The site on this DUF2249 domain-containing protein from Nitrobacteraceae posed a mixed chemical problem. A binder had to cover exposed methionine, leucine and isoleucine side chains while accommodating the charged and polar groups around them, on a surface made of helix, loop and strand. The candidate was a nanobody, numbered here sequentially along its chain, as is the target. All structures and binding outcomes below were predicted by computation, and none came from an experiment.

Target sequence: MHGNAGLQKIIDVRQIARPMRHALIFDTFEQIGHEGSFDIVSDHNPRPLHYLFDVKYPGAFTWDYVESGPDVWRVRIGRAAVQSQAANPVTQAGHAGPLA

Starting nanobody: QVQLVESGGGLVQAGGSLRLSCVVSGSVSDINFMGWYRQAPGKQRELVAAITGRGKLIYVDSVKGRFTISKDNAKKTVYLQMNSLKPEDTADYFCNLNSFNPRIGNVWGQGTQVTVSS

Folding the sequences together gives this model.
């Protein structure tokens, strides 16, 4: 039981140079565990980023608005544990290994 | 209290090299990235290079092949090796630390001046 589960990781993109933003966000997403999440904070609704997540990690992430503007947008991004497992064919390849 | 102290700046001839150091003092965990920015007179501060907590390296195009960012975790130090320096690299260079912890947030050093004479 934990009412104070610790601090939410936050990436405030308003404080980050544009060329770094997407690279840092995707690096962070790949770093978090199957129950992990982090927030991004922006001055605009990050729709282009949401679209990129749909393309790169279809069905493998969650996207929840914590704050919806107009001045501050905060989105909580997390892993969808089932899709991460299903996107890895290693389990199937491992059972096929001896037959080759 | 987290503080960043830069050193290693100075005057150098075009084609020369300098190594900047940034020492982190205080206790910080949960680092998103550390990096170097620069600001030339009359210009906005711009990214030069960054290293993430996982060790991913990011460079702007104008410095690729000439500058190298690295870190020494034991010394709590981030370095910028600058080779083949050009007059347009003249700027005040700032160390930056960004933390996932909002109470630490975004920390800047005081800067170290680099002047490249032609």
């Amino acid at each position: 039981m934990h009412g104070n589960a610790g601090l939410q990781k936050i990436i405030d993109v308003r404080q980050i140079a544009r060329p770094m933003r997407h690279a840092l966000i995707f690096d962070t997403f790949e770093q978090i565990g199957h129950e992990g999440s982090f927030d991004i904070v922006s001055d605009h609704n990050p729709r282009p980023l949401h679209y990129l997540f749909d393309v790169k990690y279809p069905g493998a992430f969650t996207w929840d608005y914590v704050e919806s503007g107009p001045d501050v947008w905060r989105v909580r991004i997390g892993r969808a544990a089932v899709q991460s497992q299903a996107a890895n064919p290693v389990t199937q390849a491992g059972h096929a290994g001896p037959l080759a | 209290q987290v503080q960043l102290v830069e050193s290693g700046g100075g005057l150098v001839q075009a084609g020369g090299s300098l190594r900047l150091s940034c020492v982190v003092s205080g206790s910080v965990s949960d680092i998103n990235f550390m990096g170097w920015y620069r600001q030339a007179p009359g210009k906005q501060r711009e990214l030069v290079a960054a290293i993430t907590g996982r060790g991913k390296l990011i460079y702007v195009d104008s410095v690729k092949g000439r500058f190298t960012i690295s870190k020494d975790n034991a010394k709590k130090t981030v370095y910028l090796q600058m080779n083949s320096l050009k007059p347009e690299d003249t700027a005040d260079y700032f160390c930056n630390l960004n933390s996932f912890n909002p109470r630490i947030g975004n920390v800047w050093g005081q800067g170290t001046q680099v002047t490249v004479s032609s």

In the starting model, nanobody residues F33, L47, A50 and I58 surrounded target M20, and T52 rested on target L24. Nanobody R54 and D30 formed salt bridges with target D27 and K9, respectively, while F100 in CDR3 lay along the target strand. Each variant was made from the template, meaning the best design up to that point.

## Variant 1: positions 30 and 58

D30->G/I58->S was predicted to bind worse than the starting template. No reliable pose emerged, so any explanation rested on the old contacts. Glycine removed the carboxylate that had paired with target K9, and serine replaced a hydrocarbon side chain that had covered target M20. Either loss could have mattered.

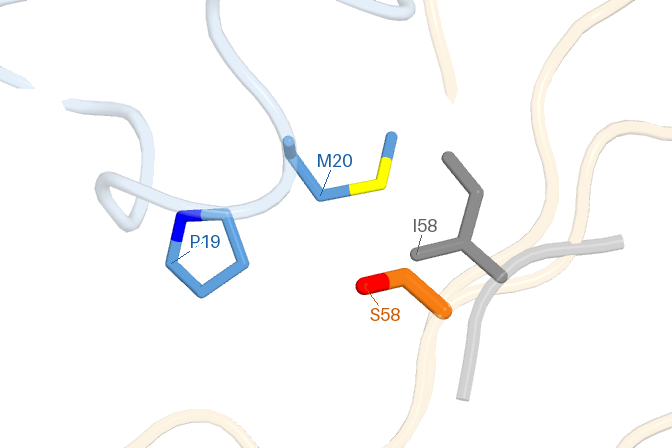
The I58->S change near target P19 and M20, with the old side chain in gray, the new one in orange and target residues in blue. These views use one predicted model apiece and draw its polar contacts as dashes; only those that persist from model to model count as bonds in the text.

## Variant 2: positions 52 and 100

The calculation disfavored T52->P/F100->Y and could not place the variant with confidence. Nanobody T52 had touched target L24, and F100 had lain against target K9, I11 and T28. Proline restricts the backbone and may have distorted CDR2, but its effect could not be separated from that of the tyrosine.

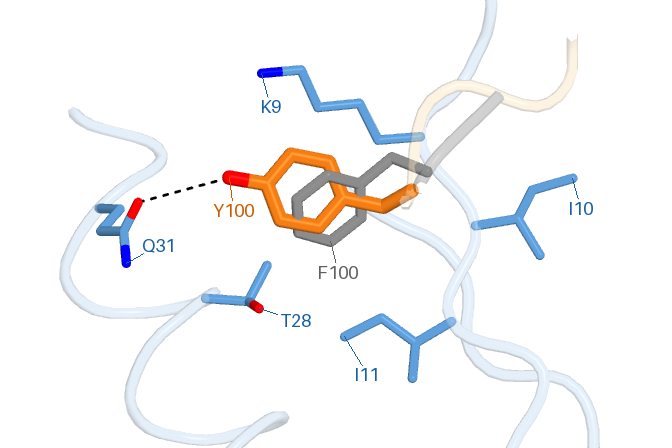
The F100->Y change beside target K9, I10, I11, T28 and Q31.

## Variant 3: positions 50 and 58

A50->Q/I58->N ranked far worse than the template. Both original side chains had pressed against target M20, and both became amides, which are costly to bury without hydrogen-bond partners. The variant had no dependable pose, but a more polar lining plausibly suited the methionine poorly.

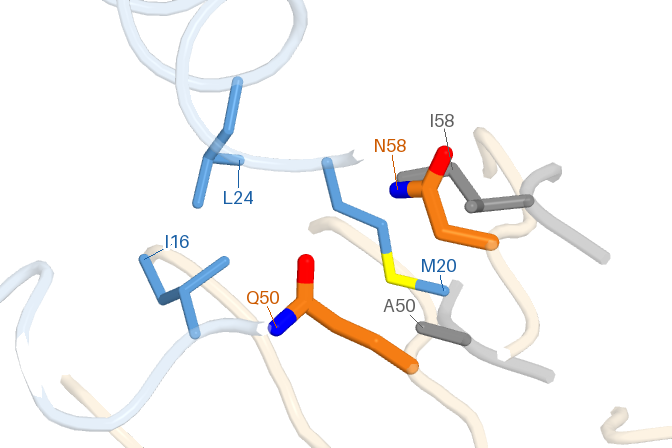
The A50->Q/I58->N changes with target I16, M20 and L24.

## Variant 4: positions 33 and 52

With F33->W/T52->S, the nanobody was expected to be a weaker binder. Tryptophan kept the contacts with target M20 and L24 but lost I16. Serine traded packing on target L24 for a hydrogen bond to D27, and nanobody L47 parted from target A17. The new polar bond apparently did not repay the lost nonpolar contact.

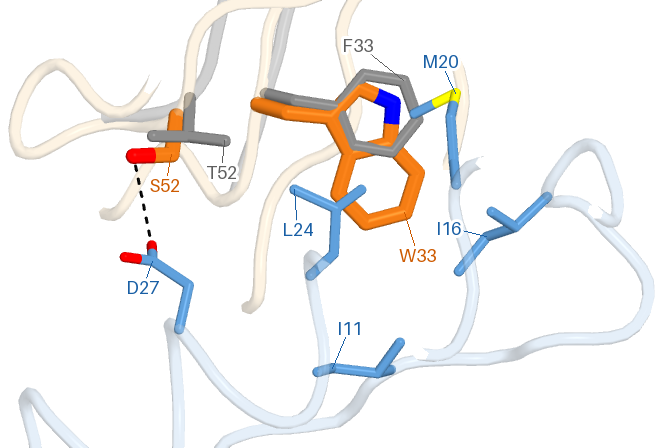
The F33->W/T52->S changes among target I11, I16, M20, L24 and D27.

## Variant 5: positions 55 and 56

G55->D/K56->L was predicted to bind more tightly and became the template. Nanobody K56 had only grazed target A23 and D27, whereas leucine settled against D27. The lysine had formed no salt bridge despite the nearby acid, so a less flexible packing group may have been more useful. Position 55 made no persistent target contact before or after, and its contribution remained unknown.

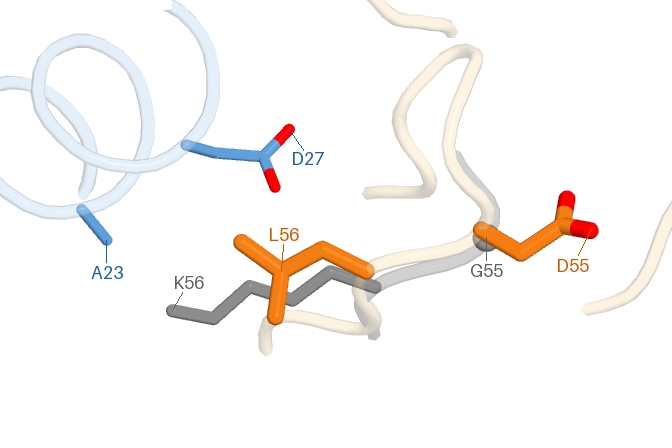
The G55->D/K56->L changes near target A23 and D27.

## Variant 6: positions 100 and 104

F100->Y/I104->Y ranked better, and both changes were carried forward. Nanobody Y100 preserved the packing on target K9, I11 and T28 and the backbone hydrogen bond with I10, while adding hydrogen bonds to T28 and Q31. Target L24 gained contact with nanobody I58 and lost it with N32.

The new hydroxyl at position 100 offered a plausible explanation, since position 104 held no steady contact, although neither change was tested alone. The result also suggested that proline had been the liability in variant 2.

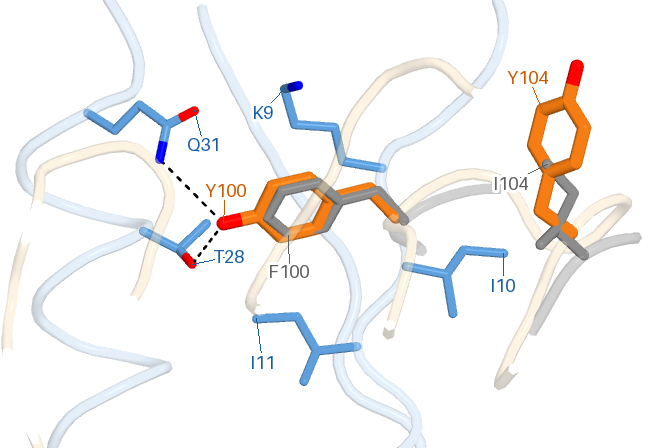
The F100->Y/I104->Y changes with target K9, I10, I11, T28 and Q31.

## Variant 7: positions 58 and 100

Much weaker binding was predicted for I58->L/Y100->N, and its pose was uncertain. In the template, I58 had touched target M20 and L24, while Y100 had spanned the target's strand and helix. Asparagine was probably too short and polar to replace that ring, though the altered branching at position 58 could also have contributed.

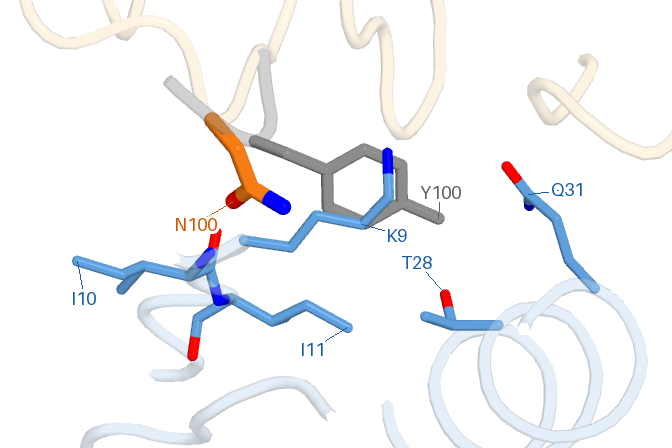
The Y100->N change, laid onto the template's pose, beside target K9, I10, I11, T28 and Q31.

## Variant 8: positions 56 and 99

L56->N/S99->G was strongly disfavored by the calculation. Asparagine only brushed target A23 and D27, where leucine had packed, and glycine lost the serine's faint contact with target I10. That strand residue also lost its backbone hydrogen bond to nanobody Y100 and its packing with P102, although nanobody I58 gained target A23. Glycine may have loosened CDR3 enough to disturb its neighbors.

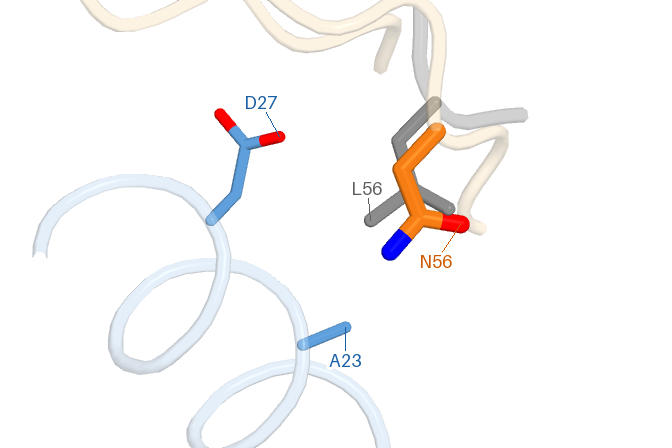
The L56->N change next to target A23 and D27.

## Variant 9: positions 32 and 56

N32->R/L56->I was expected to be a much weaker binder. Where N32 had made only glancing contacts, arginine bonded to the backbone of target I10 and packed against L24. Isoleucine kept target D27 but lost A23.

The pose shifted, bringing nanobody L47 and V60 onto target P19 but breaking the D30 salt bridge to target K9 and the Y100 backbone bond to target I10. The long arginine may have won its contacts by displacing the existing arrangement.

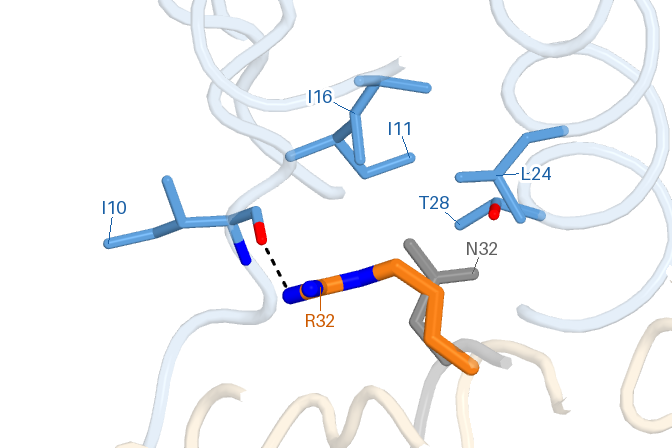
The N32->R change among target I10, I11, I16, L24 and T28.

## Variant 10: positions 33 and 100

The calculation favored F33->M/Y100->L, which became the new template. Methionine retained target M20 and L24 but gave up I16. Leucine kept the packing on target K9, I11 and T28 and the backbone bond with I10, without the tyrosine's side-chain hydrogen bonds.

New hydrogen bonds joined nanobody N32 to target T28, Y37 to the backbone of target A17, and the R54 backbone to target D27. Meanwhile, nanobody L56 lost its packing and I58 left target L24. The slimmer side chains perhaps let the surrounding polar groups seat better.

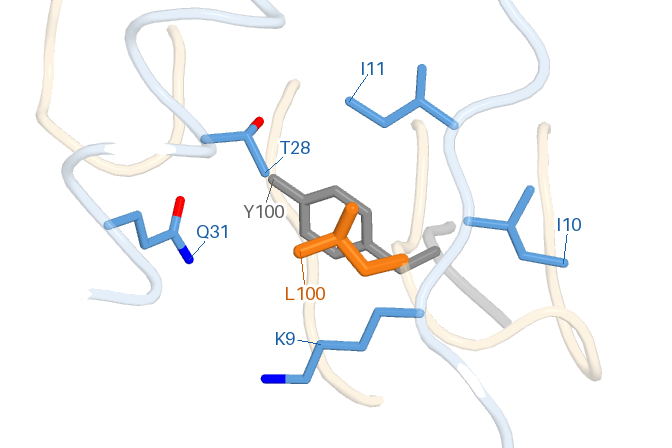
The Y100->L change against target K9, I10, I11, T28 and Q31.

## Variant 11: positions 52 and 99

T52->F/S99->K ranked far worse and yielded no trustworthy pose. In the template, T52 packed against target L24 and D27 and hydrogen-bonded to the latter. Phenylalanine lacked the hydroxyl and probably needed too much room. Nanobody S99 had scarcely touched target I10, so the contacts said little about the lysine.

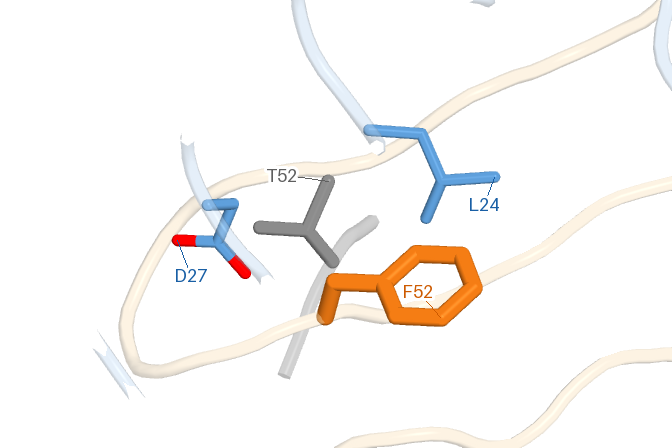
The T52->F change beside target L24 and D27.

## Variant 12: positions 58 and 106

I58->L/N106->D was predicted to bind more weakly. Leucine reached target L24 as well as M20, but aspartate abandoned target Q15 and only skimmed K9. The nanobody shifted, with its R45 and L47 now hydrogen-bonding to target Q15, while M33 left target M20 and Y37 left target A17. Those central losses seemed to outweigh the gains.

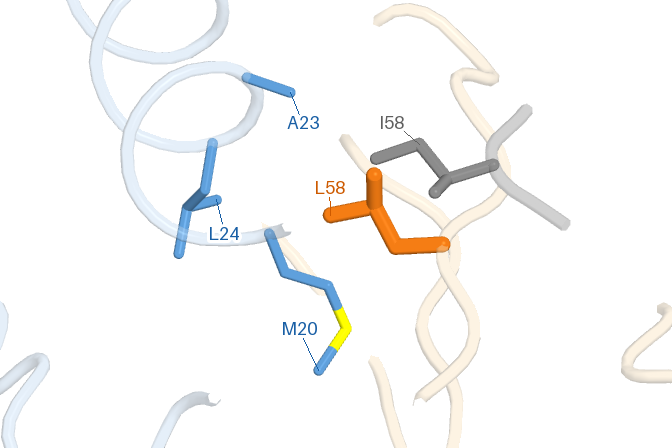
The I58->L change with target M20, A23 and L24.

## Variant 13: positions 50 and 52

A50->V/T52->R was predicted to bind far worse. Both changes enlarged small residues already in contact, A50 with target M20 and T52 with target L24 and D27. Arginine could in principle have paired with the aspartate, but no convincing pose was found. Crowding was a reasonable inference.

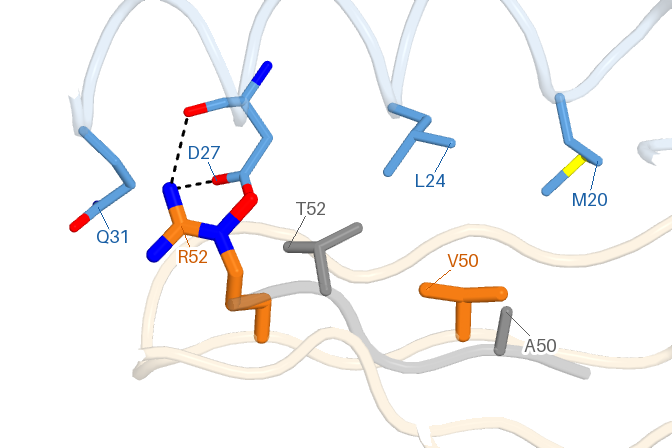
The A50->V/T52->R changes near target M20, L24, D27 and Q31.

## Variant 14: positions 33 and 54

A much weaker binder was expected from M33->F/R54->T. Phenylalanine regained target I16, while nanobody N98 lost that contact and Y37 lost its hydrogen bond to target A17. Threonine hydrogen-bonded to target D27 and touched Q31, but lacked the arginine's salt bridge and its reach to E30. Because earlier templates had accommodated F33, losing the arginine seemed the likelier main cause.

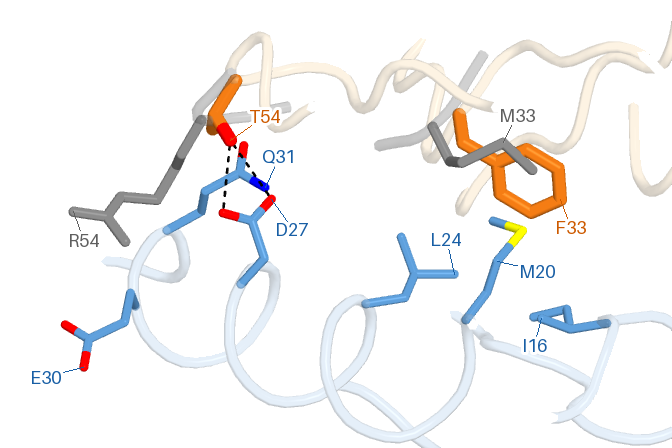
The M33->F/R54->T changes with target I16, M20, L24, D27, E30 and Q31.

## Variant 15: positions 54 and 102

R54->K/P102->M ranked worse than the template. Lysine preserved the backbone bond to target D27 and the packing on D27, E30 and Q31, yet the salt bridge disappeared. Methionine kept target I10 and added A5. Positive charge alone may not have replaced the geometry of arginine's guanidinium group, and removing proline may also have relaxed CDR3.

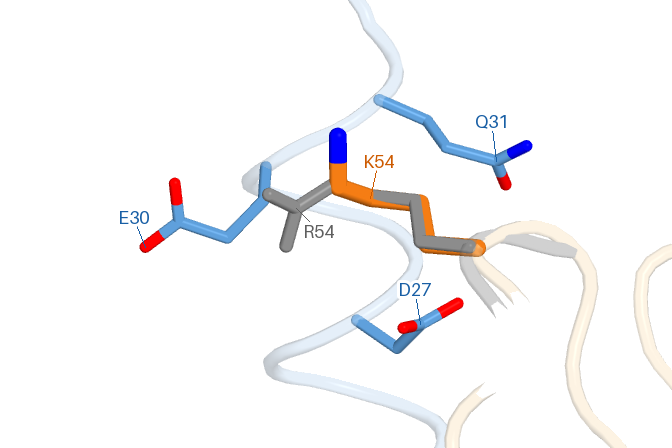
The R54->K change facing target D27, E30 and Q31.

## Variant 16: positions 32 and 99

The calculation heavily disfavored N32->S/S99->G. The shorter serine lost the hydrogen bond to target T28, while position 99 stayed in marginal contact with target I10. Farther away, nanobody Y37 separated from target A17 and A50 from target M20, although I31 gained a backbone bond to target Q31. As in variant 8, glycine at 99 accompanied losses at other positions, hinting at a structural role for S99.

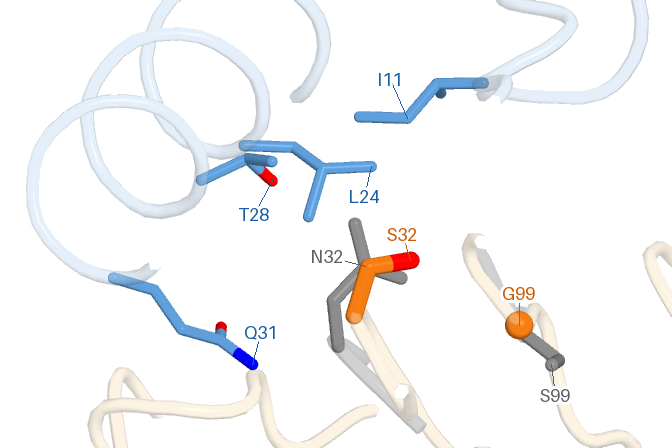
The N32->S/S99->G changes near target I11, L24, T28 and Q31.

## Variant 17: positions 50 and 52

A50->V/T52->Y ranked far worse, with no well-defined complex. The close fit of A50 on target M20 and of T52 on target L24 and D27 probably left little space for growth. Tyrosine, arginine and phenylalanine at 52 had all accompanied large predicted losses, though always alongside another change.

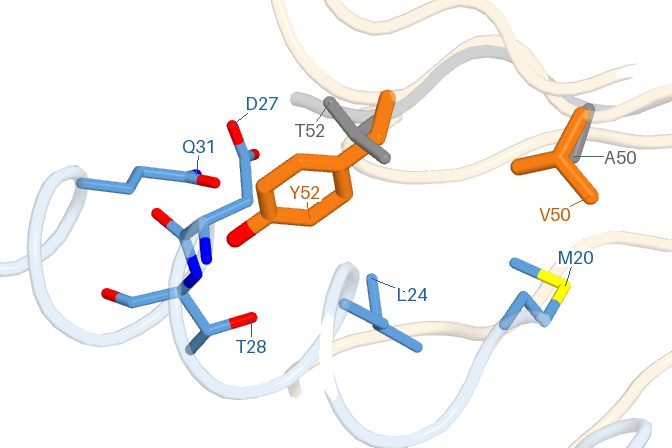
The A50->V/T52->Y changes, laid onto the template's pose, with target M20, L24, D27, T28 and Q31.

## Variant 18: positions 53 and 98

G53->L/N98->T was predicted to bind much more weakly. Leucine packed against target Q31, which glycine had hardly reached, but threonine kept only a trace of the asparagine's contact with target I16. Nanobody Y37 lost its hold on target A17, and the R54 backbone lost its bond to target D27. Replacing glycine may have reshaped CDR2, while threonine may have disturbed the base of CDR3.

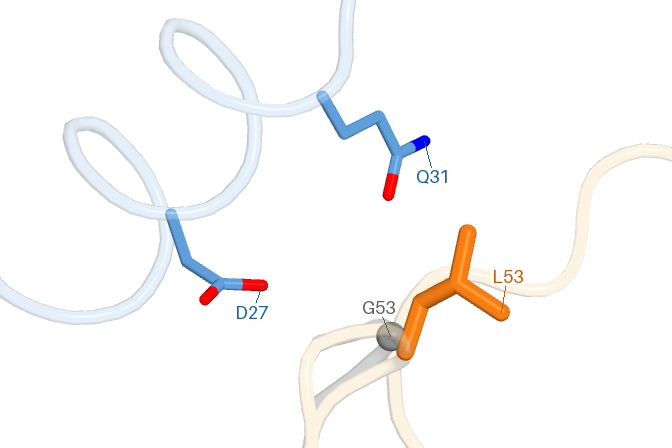
The G53->L change beside target D27 and Q31.

## The resulting design and the site's preferences

Variant 10 was the best design overall and ranked far better than the start. Its accumulated changes were F33->M/G55->D/K56->L/F100->L/I104->Y.

Final nanobody: QVQLVESGGGLVQAGGSLRLSCVVSGSVSDINMMGWYRQAPGKQRELVAAITGRDLLIYVDSVKGRFTISKDNAKKTVYLQMNSLKPEDTADYFCNLNSLNPRYGNVWGQGTQVTVSS

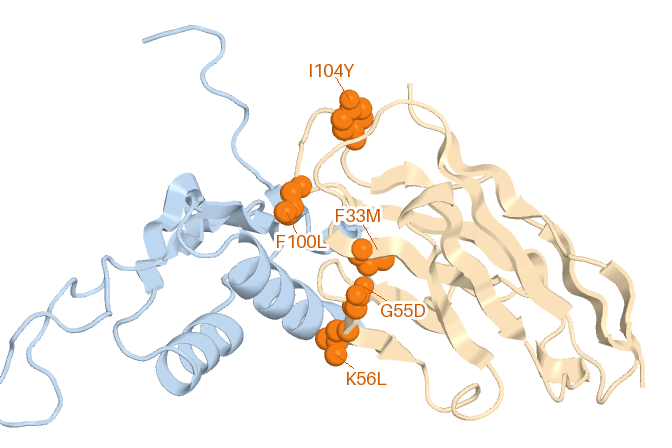
The whole final complex, with the target in pale blue, the nanobody in pale orange and the side chains that differ from the start as orange spheres.

The predictions favored a nonpolar center, with nanobody M33, L47, a small A50 and I58 around target M20. Along the target strand, they favored a substantial hydrophobic side chain at nanobody position 100, leucine in the best design, with its backbone bonded to target I10 and P102 packed alongside.

Around these contacts they favored well-fitted polar groups: arginine at 54 and a compact threonine at 52 for target D27, asparagine at 32 for target T28, and tyrosine at 37 for the backbone of target A17. Nanobody N98 and N106 completed the surface against target I16 and Q15. Nanobody D55, L56 and Y104 were retained without a clear contact role in the final model.

Because changes came in pairs, these individual preferences remained inferences. Within that limit, the predictions argued against polar residues at 50 and 58, bulk at 50, 52 or 53, proline at 52, glycine at 99, asparagine at 100, and replacement of N32 or R54. They also disfavored variants that gained new contacts by shifting the whole nanobody away from its established ones.